# Fitting an antibody to an ASCH domain-containing protein

A tryptophan on a loop is the landmark of this site on an ASCH domain-containing protein from Sphingobacterium. The binder is an antibody Fv.

Target sequence: MEHINFSKNWNNKLDCEAFTTLRMPNERYKTGQVFEITLNEESKGCATLVAIKYINLEDITEYIARLDTGCSAEDCKNLIRDIYPKADFTQQRLAYLLFVKSKDN

Starting design: VH: EVQLVQSGAEVKKPGSSVKVSCKASGYGLSDAIISWVRQAPGQGLEWMGEIVVFLGIIYYAQKFQGRVTITADESTSTAYMELSSLRSEDTAVYYCAREDDDFEDVRYWGQGTLVTVSS VL: NFMLTQPHSVSESPGKTVTISCTRSSGSITDGLVQWYQQRPGSAPTTVIYRNNERPSGVPDRFSGSIDSSSNSASLTISGLKTEDEADYYCQSVDKSVAGEVFGGGTKLTVL

The two are predicted to dock like this:
């Protein structure tokens, strides 16, 4: 089973029925795929990847940032720049992943 | 738990090459960033380079450019660092370290591989 | 590129507080996130602080990190010192100009 780890429960989103995450593009992200969700490598149950949107860093809105991280859009963009300090975001897009918890969570 | 297990200690002659392996237990490498850091006896930590596995991007420290080759094999969950044209000053413990593609992941380290270069 | 300078050694008694500095030679300490690693003798490093001031799970809250823009430095503070804190400590940051990492020279902490 594929897994996706979180180092922090940003905005307490992992406690919700649906949540998002911003990641680099990766071929393992396929809609319909079930993932084990981990927080600091401890299981938080399973969720289905129901949608993927590829966005530019500059396209991060207050709607995306506040729900995903609890931060402003500007702070969220700066966080991503700090996490990927070597990336050129004029050329590199992000994968905006939408997960919905499995009914057996 | 995810762990990084490195290959065993090696003794090498000057002018030869060494290839150190770093095998991830648990999850594979598809979301991994694998860094290589060395430590000469009694000295500090020195960054050598890294591979961003999911993007296929490799960065090398300028000091090692041309002598170091970093690769990963996702099918075996193993990363490699090869250092060529070895000299006595390359005697060190070589560490691999891992971060995953998530917000603010914590780096964790392999146990280290002692490489001794002597004539 | 820049250097990160740490004191070579620090010492303090059990139960007391020690602060280890990490000064950036050029550019701003705020240009990259700072990590701190603990390395006990004969062991691999382990992360004790990341993102300037965050603790990994399992690291005691007596470990803390801070940034001081005015002195262009980061600091690791360890309160309530215990003998098991005796180790080498390294700061680390990213040099975006060369897409590389910079480690401080390391600090040997002795608990007397």

Binder residues are labelled HC (heavy chain) or LC (light chain) and numbered sequentially along each chain. Residues without a chain label are the target's. Structures and outcomes are computed, not measured: binding changes express how a predictive model rates each variant's interface. Every variant is made from, and compared with, the best design so far, called the reference.

## 1. LC R51Y

What happens when LC R51Y puts an aromatic ring in CDR-L2?

The variant scores below the starting design and is dropped. The arginine has no consistent partner on the target, and the tyrosine cannot be placed reliably, so contacts do not explain the loss.

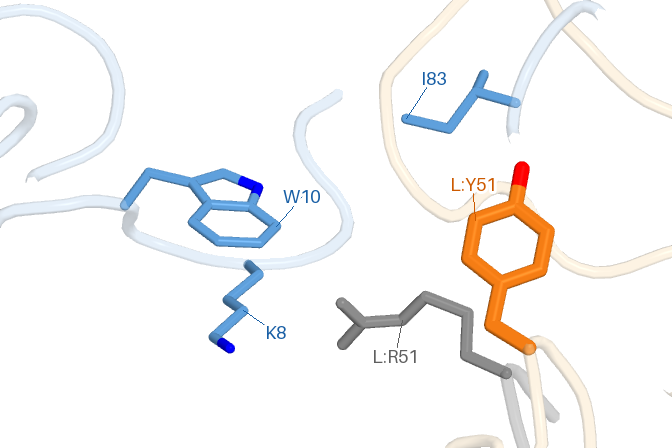
LC R51Y near target K8, W10 and I83, with the old side chain gray, the new one orange and target residues blue. These views use one predicted model apiece and draw its polar contacts as dashes; the text goes by what most predictions agree on, which may be fewer bonds.

## 2. LC E101D

How does shortening a CDR-L3 acid, through LC E101D, affect the design?

Predicted binding improves greatly, and this variant becomes the reference. Glutamate makes no lasting target contact, whereas aspartate forms a salt bridge with K86, which LC V94 now also touches. The shorter side chain probably holds its charge where the lysine can reach it.

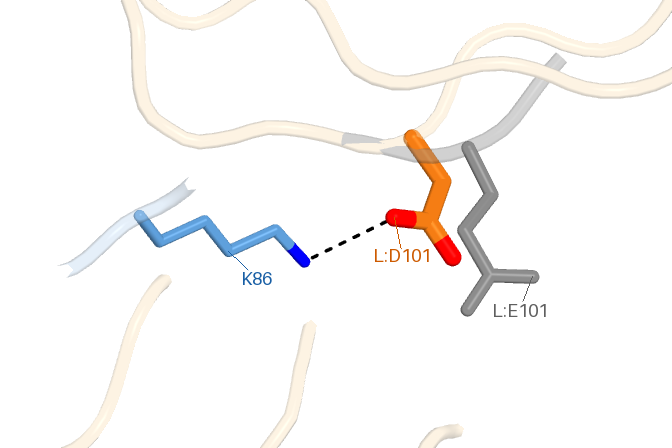
LC E101D beside target K86.

## 3. HC D101N

What follows when HC D101N turns a CDR-H3 acid into an amide?

The mutation is predicted to impair binding, so aspartate stays. Asparagine keeps the hydrogen bonds with R23, M24 and Y84 and adds one to Y29, but no longer rests against Y84. That lost packing, or the loss of negative charge beside R23, may outweigh the extra bond.

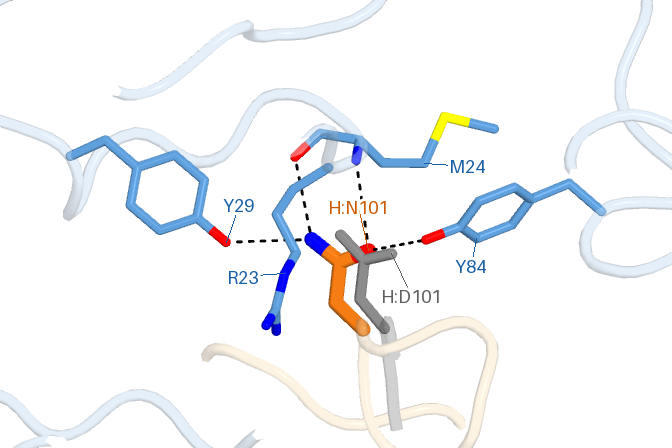
HC D101N among target R23, M24, Y29 and Y84.

## 4. LC L33T

How does LC L33T, a smaller and more polar residue in CDR-L1, compare?

It scores about level with the reference and is not kept. Both leucine and threonine lie against D82, which suggests that this contact does not need leucine's hydrophobic bulk.

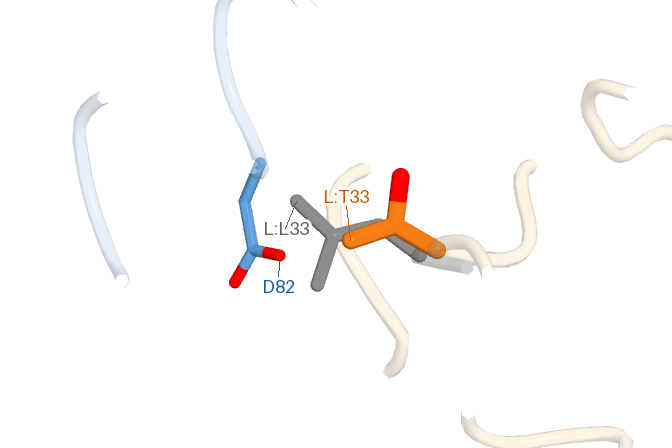
LC L33T beside target D82.

## 5. HC Y27I and HC F103I

What results from pairing HC Y27I in CDR-H1 with HC F103I in CDR-H3?

The pair scores below the reference and is discarded. HC Y27 touches H3 and E41, while isoleucine only grazes H3. HC F103 occupies a hydrophobic pocket formed by W10, L22, L79, I80 and I83, where isoleucine misses L22 and I80. Either loss of packing could be responsible.

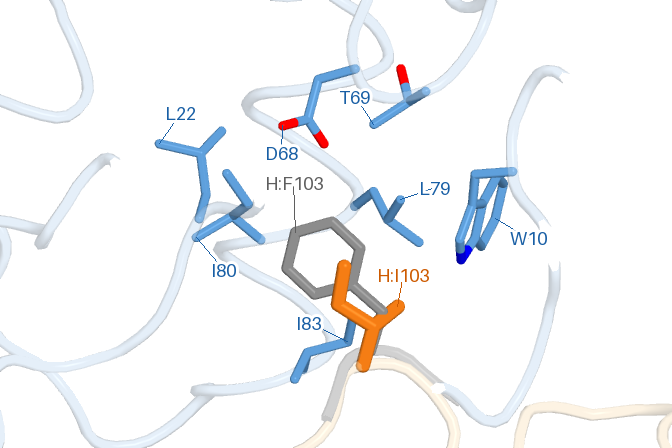
HC F103I with target W10, L22, L79, I80 and I83.

## 6. HC D105K

What does the charge reversal HC D105K do in CDR-H3?

It is predicted to improve binding and joins the reference. Aspartate only brushes S7, but lysine lies along I83 and hydrogen-bonds to its backbone. I83 ends a helix, where exposed carbonyl oxygens plausibly suit a long, positively charged donor.

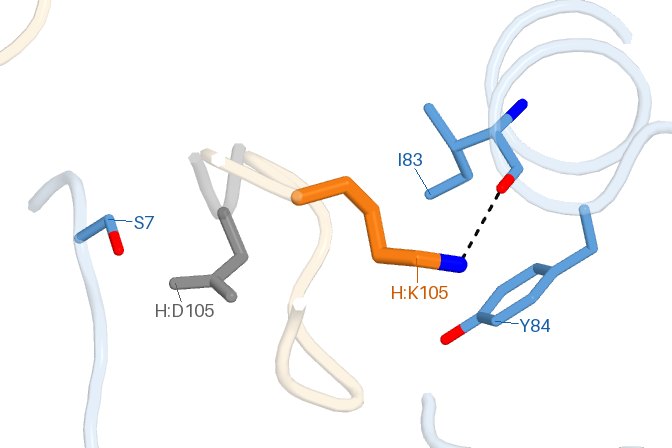
HC D105K near target S7, I83 and Y84.

## 7. HC F103I

How does HC F103I fare alone?

This variant scores below the reference, which keeps phenylalanine. Isoleucine still meets W10, L79 and I83 but gives up L22, T69 and I80, so the short, branched side chain apparently underfills the pocket. This could account for variant 5, although it does not show that HC Y27I is harmless.

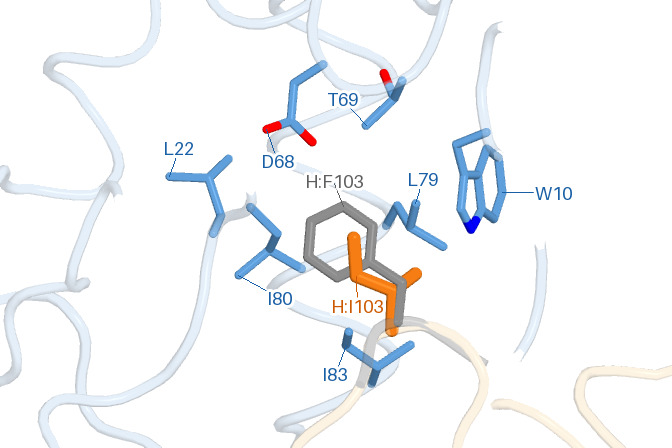
HC F103I among target W10, L22, T69, L79, I80 and I83.

## 8. HC K105A

What is the effect of HC K105A, which leaves a methyl group at this CDR-H3 position?

Modelled binding weakens, and lysine is retained. Alanine loses both the packing and the hydrogen bond with I83, and scarcely reaches S7. The gain in variant 6 therefore seems to involve lysine itself, beyond the removal of an acid.

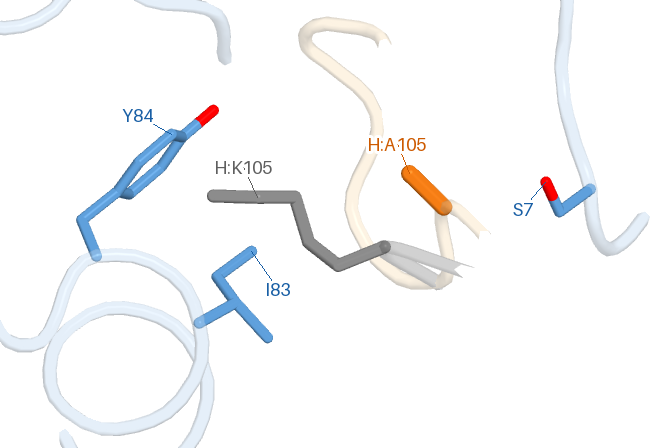
HC K105A near target S7, I83 and Y84.

## 9. HC F103Y and LC A99K

What happens when HC F103Y adds a hydroxyl in CDR-H3 and LC A99K adds a charge in CDR-L3?

The variant scores above the reference, and both mutations are carried forward. Tyrosine keeps most of the pocket contacts, trading I80 for D68, and hydrogen-bonds to D68 and the L22 backbone. Such partners can repay the cost of burying a hydroxyl. LC K99 touches K86 just as alanine does. The new hydrogen bonds offer a plausible explanation, but neither mutation is tested alone.

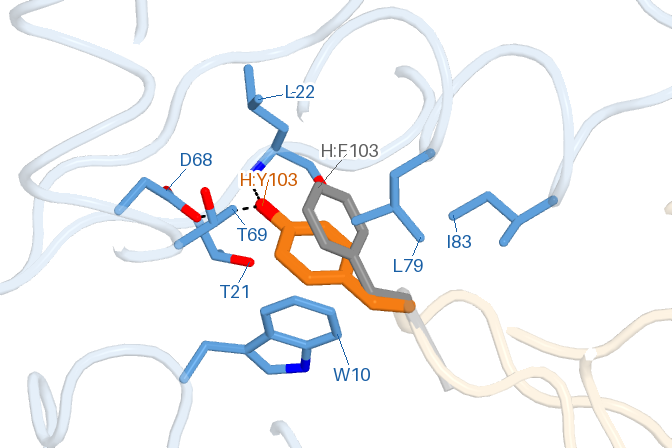
HC F103Y with target W10, L22, D68, T69, L79 and I83.

## 10. HC Y103P

How does the design respond to HC Y103P, a proline in CDR-H3?

Predicted binding falls sharply, and the reference stands. Of tyrosine's partners, proline retains only I83, and the hydrogen bonds to L22 and D68 disappear. It presumably leaves the pocket largely empty and may also constrain the loop's backbone.

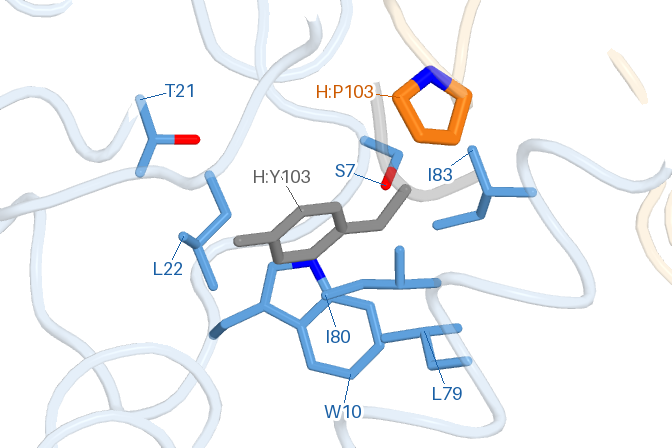
HC Y103P with target W10, L22, L79 and I83.

## 11. LC L33K

What comes of placing a positive charge in CDR-L1 with LC L33K?

Computed binding is essentially unchanged, so leucine remains. Lysine preserves the packing against D82 and adds a salt bridge to it. The cost of drawing both charges away from water may cancel their attraction.

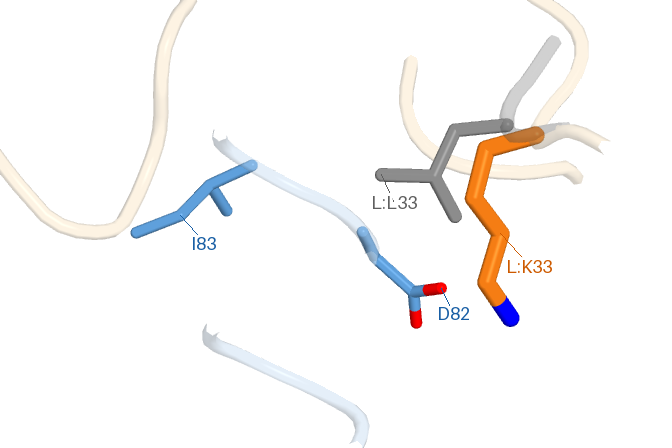
LC L33K beside target D82 and I83.

## 12. LC R51I

Where does LC R51I, a hydrophobic mutation in CDR-L2, leave the design?

It scores about the same as the reference and is not adopted. In this reference the arginine leans on W10, while isoleucine finds no regular partner. That particular contact with the tryptophan appears dispensable.

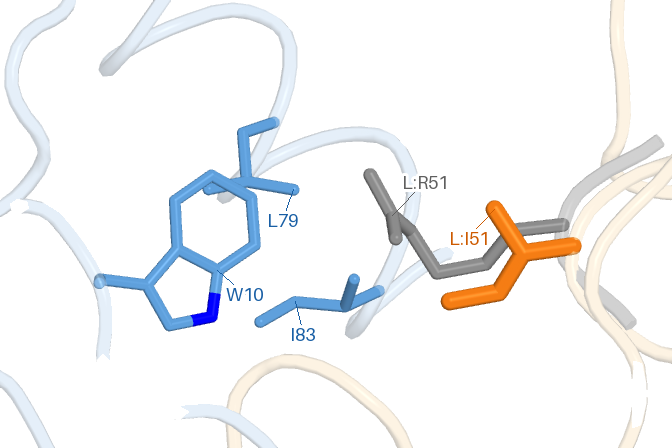
LC R51I near target W10, L79 and I83.

## 13. HC Y27R

How does HC Y27R, exchanging a ring for a charge in CDR-H1, perform?

Predicted binding holds steady, and tyrosine stays. Arginine maintains the contact with H3 and forms a salt bridge with E41. Meanwhile HC D100 comes close to the like-charged E41 and HC F54 loses N26, which might offset any benefit.

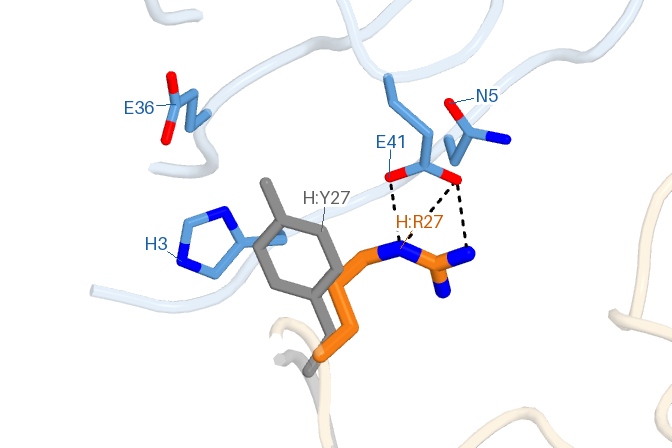
HC Y27R with target H3, N5, E36 and E41.

## 14. HC S30Q

What does lengthening a polar CDR-H1 residue with HC S30Q do?

The variant roughly ties with the reference and is set aside. Glutamine replaces serine's hydrogen bond to R28 with packing against it. The bond to N26 comes from the binder's backbone and survives, which may explain the tolerance.

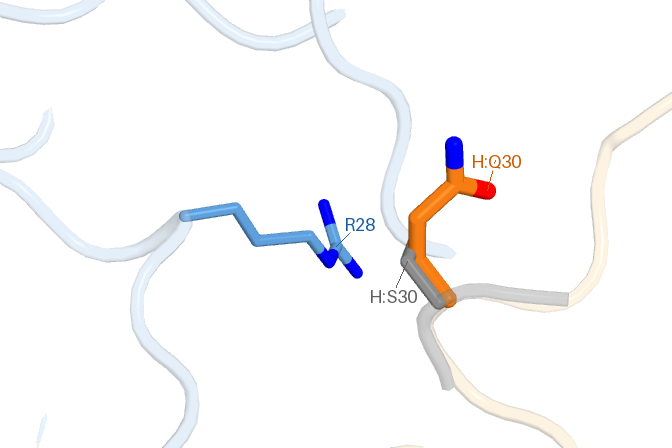
HC S30Q beside target R28.

## 15. HC D31E and HC D102L

How do HC D31E in CDR-H1 and HC D102L in CDR-H3 fare together?

They score far below the reference, and neither is kept. Glutamate preserves the salt bridge with R28, while leucine gives up the hydrogen bond to S7 and settles against N5. A hydrophobic side chain may suit this polar patch poorly, but a cost from the longer acid cannot be excluded.

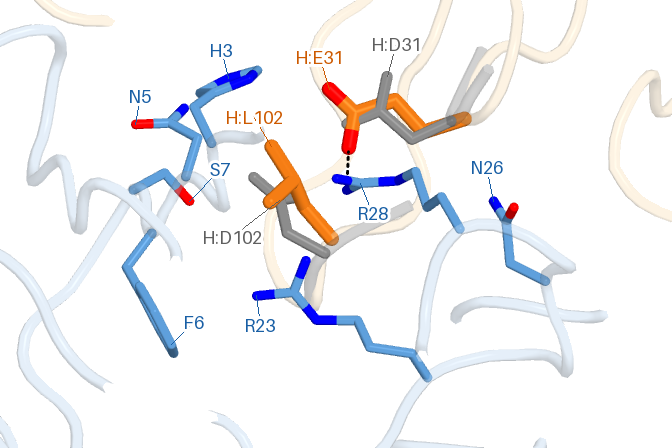
HC D102L and HC D31E with target N5, S7, R23, N26 and R28.

## 16. HC D31W and LC R51L

What follows when HC D31W in CDR-H1 and LC R51L in CDR-L2 each remove a charge?

The combination is predicted to impair binding and is dropped. Tryptophan exchanges the R28 salt bridge for packing against N26, R28 and Y29. Leucine loses W10 and only skims I83. Since variant 12 tolerates losing the same W10 contact, the salt bridge is a reasonable suspect, though these mutations are not separated.

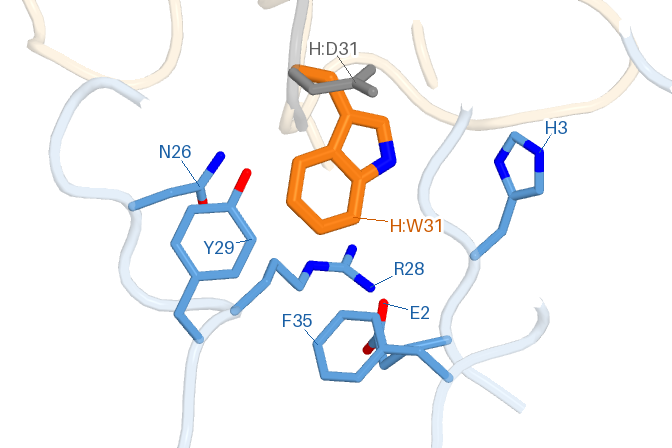
HC D31W near target N26, R28 and Y29.

## 17. HC F54Y and HC Y103D

What is the result of combining HC F54Y in CDR-H2 with HC Y103D in CDR-H3?

Modelled binding is much weaker, so the reference is unchanged. HC Y54 keeps M24 but loses N26. HC D103 abandons tyrosine's pocket packing and hydrogen-bonds to S7 and W10, while HC D102 loses its own bond to S7. An emptied pocket would fit variants 7 and 10, though HC F54Y may contribute.

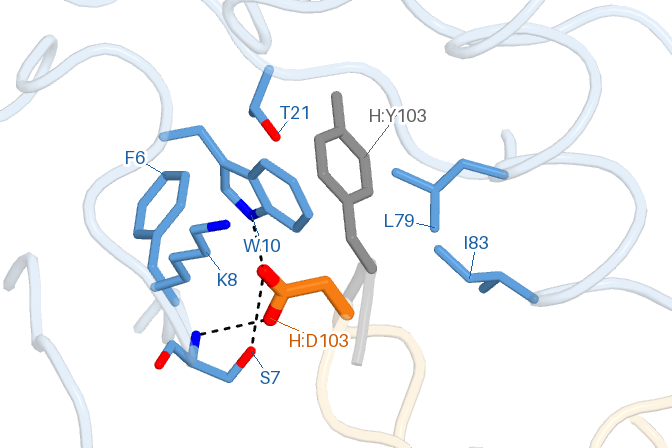
HC Y103D with target S7, W10, L79 and I83.

## The resulting design

Variant 9 is the best overall. It carries LC E101D, HC D105K, HC F103Y and LC A99K, scores far above the start, and has a confidently predicted interface.

Final sequence: VH: EVQLVQSGAEVKKPGSSVKVSCKASGYGLSDAIISWVRQAPGQGLEWMGEIVVFLGIIYYAQKFQGRVTITADESTSTAYMELSSLRSEDTAVYYCAREDDDYEKVRYWGQGTLVTVSS VL: NFMLTQPHSVSESPGKTVTISCTRSSGSITDGLVQWYQQRPGSAPTTVIYRNNERPSGVPDRFSGSIDSSSNSASLTISGLKTEDEADYYCQSVDKSVKGDVFGGGTKLTVL

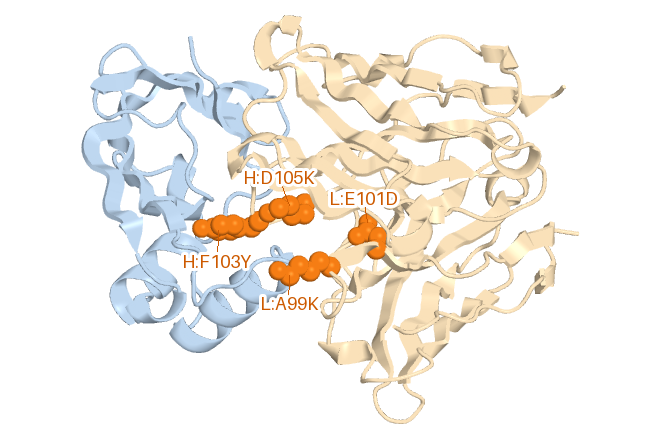
The final complex, with the target pale blue, the binder pale orange and side chains that differ from the start as orange spheres.

## What this target wants from a binder

The predictions favor an aromatic ring at HC position 103, filling the pocket between W10, L22, L79 and I83. In the best design it is a tyrosine that also bonds to D68. Around it, they favor aspartate at LC 101 to pair with K86, aspartate at HC 101 beside R23 and Y84, and lysine at HC 105 to reach I83 or, in the final model, Y84. Evidence from paired mutations more tentatively supports keeping HC D31 for R28 and HC D102 for S7.

HC 27, HC 30 and LC 33 tolerate some variation, but new salt bridges to E41 or D82 from these outer loops bring no predicted gain. LC 51 accepts isoleucine, although tyrosine there scores below the start. Above all, the predictions argue against shrinking the pocket residue at HC 103, neutralizing HC D101 or trimming HC K105.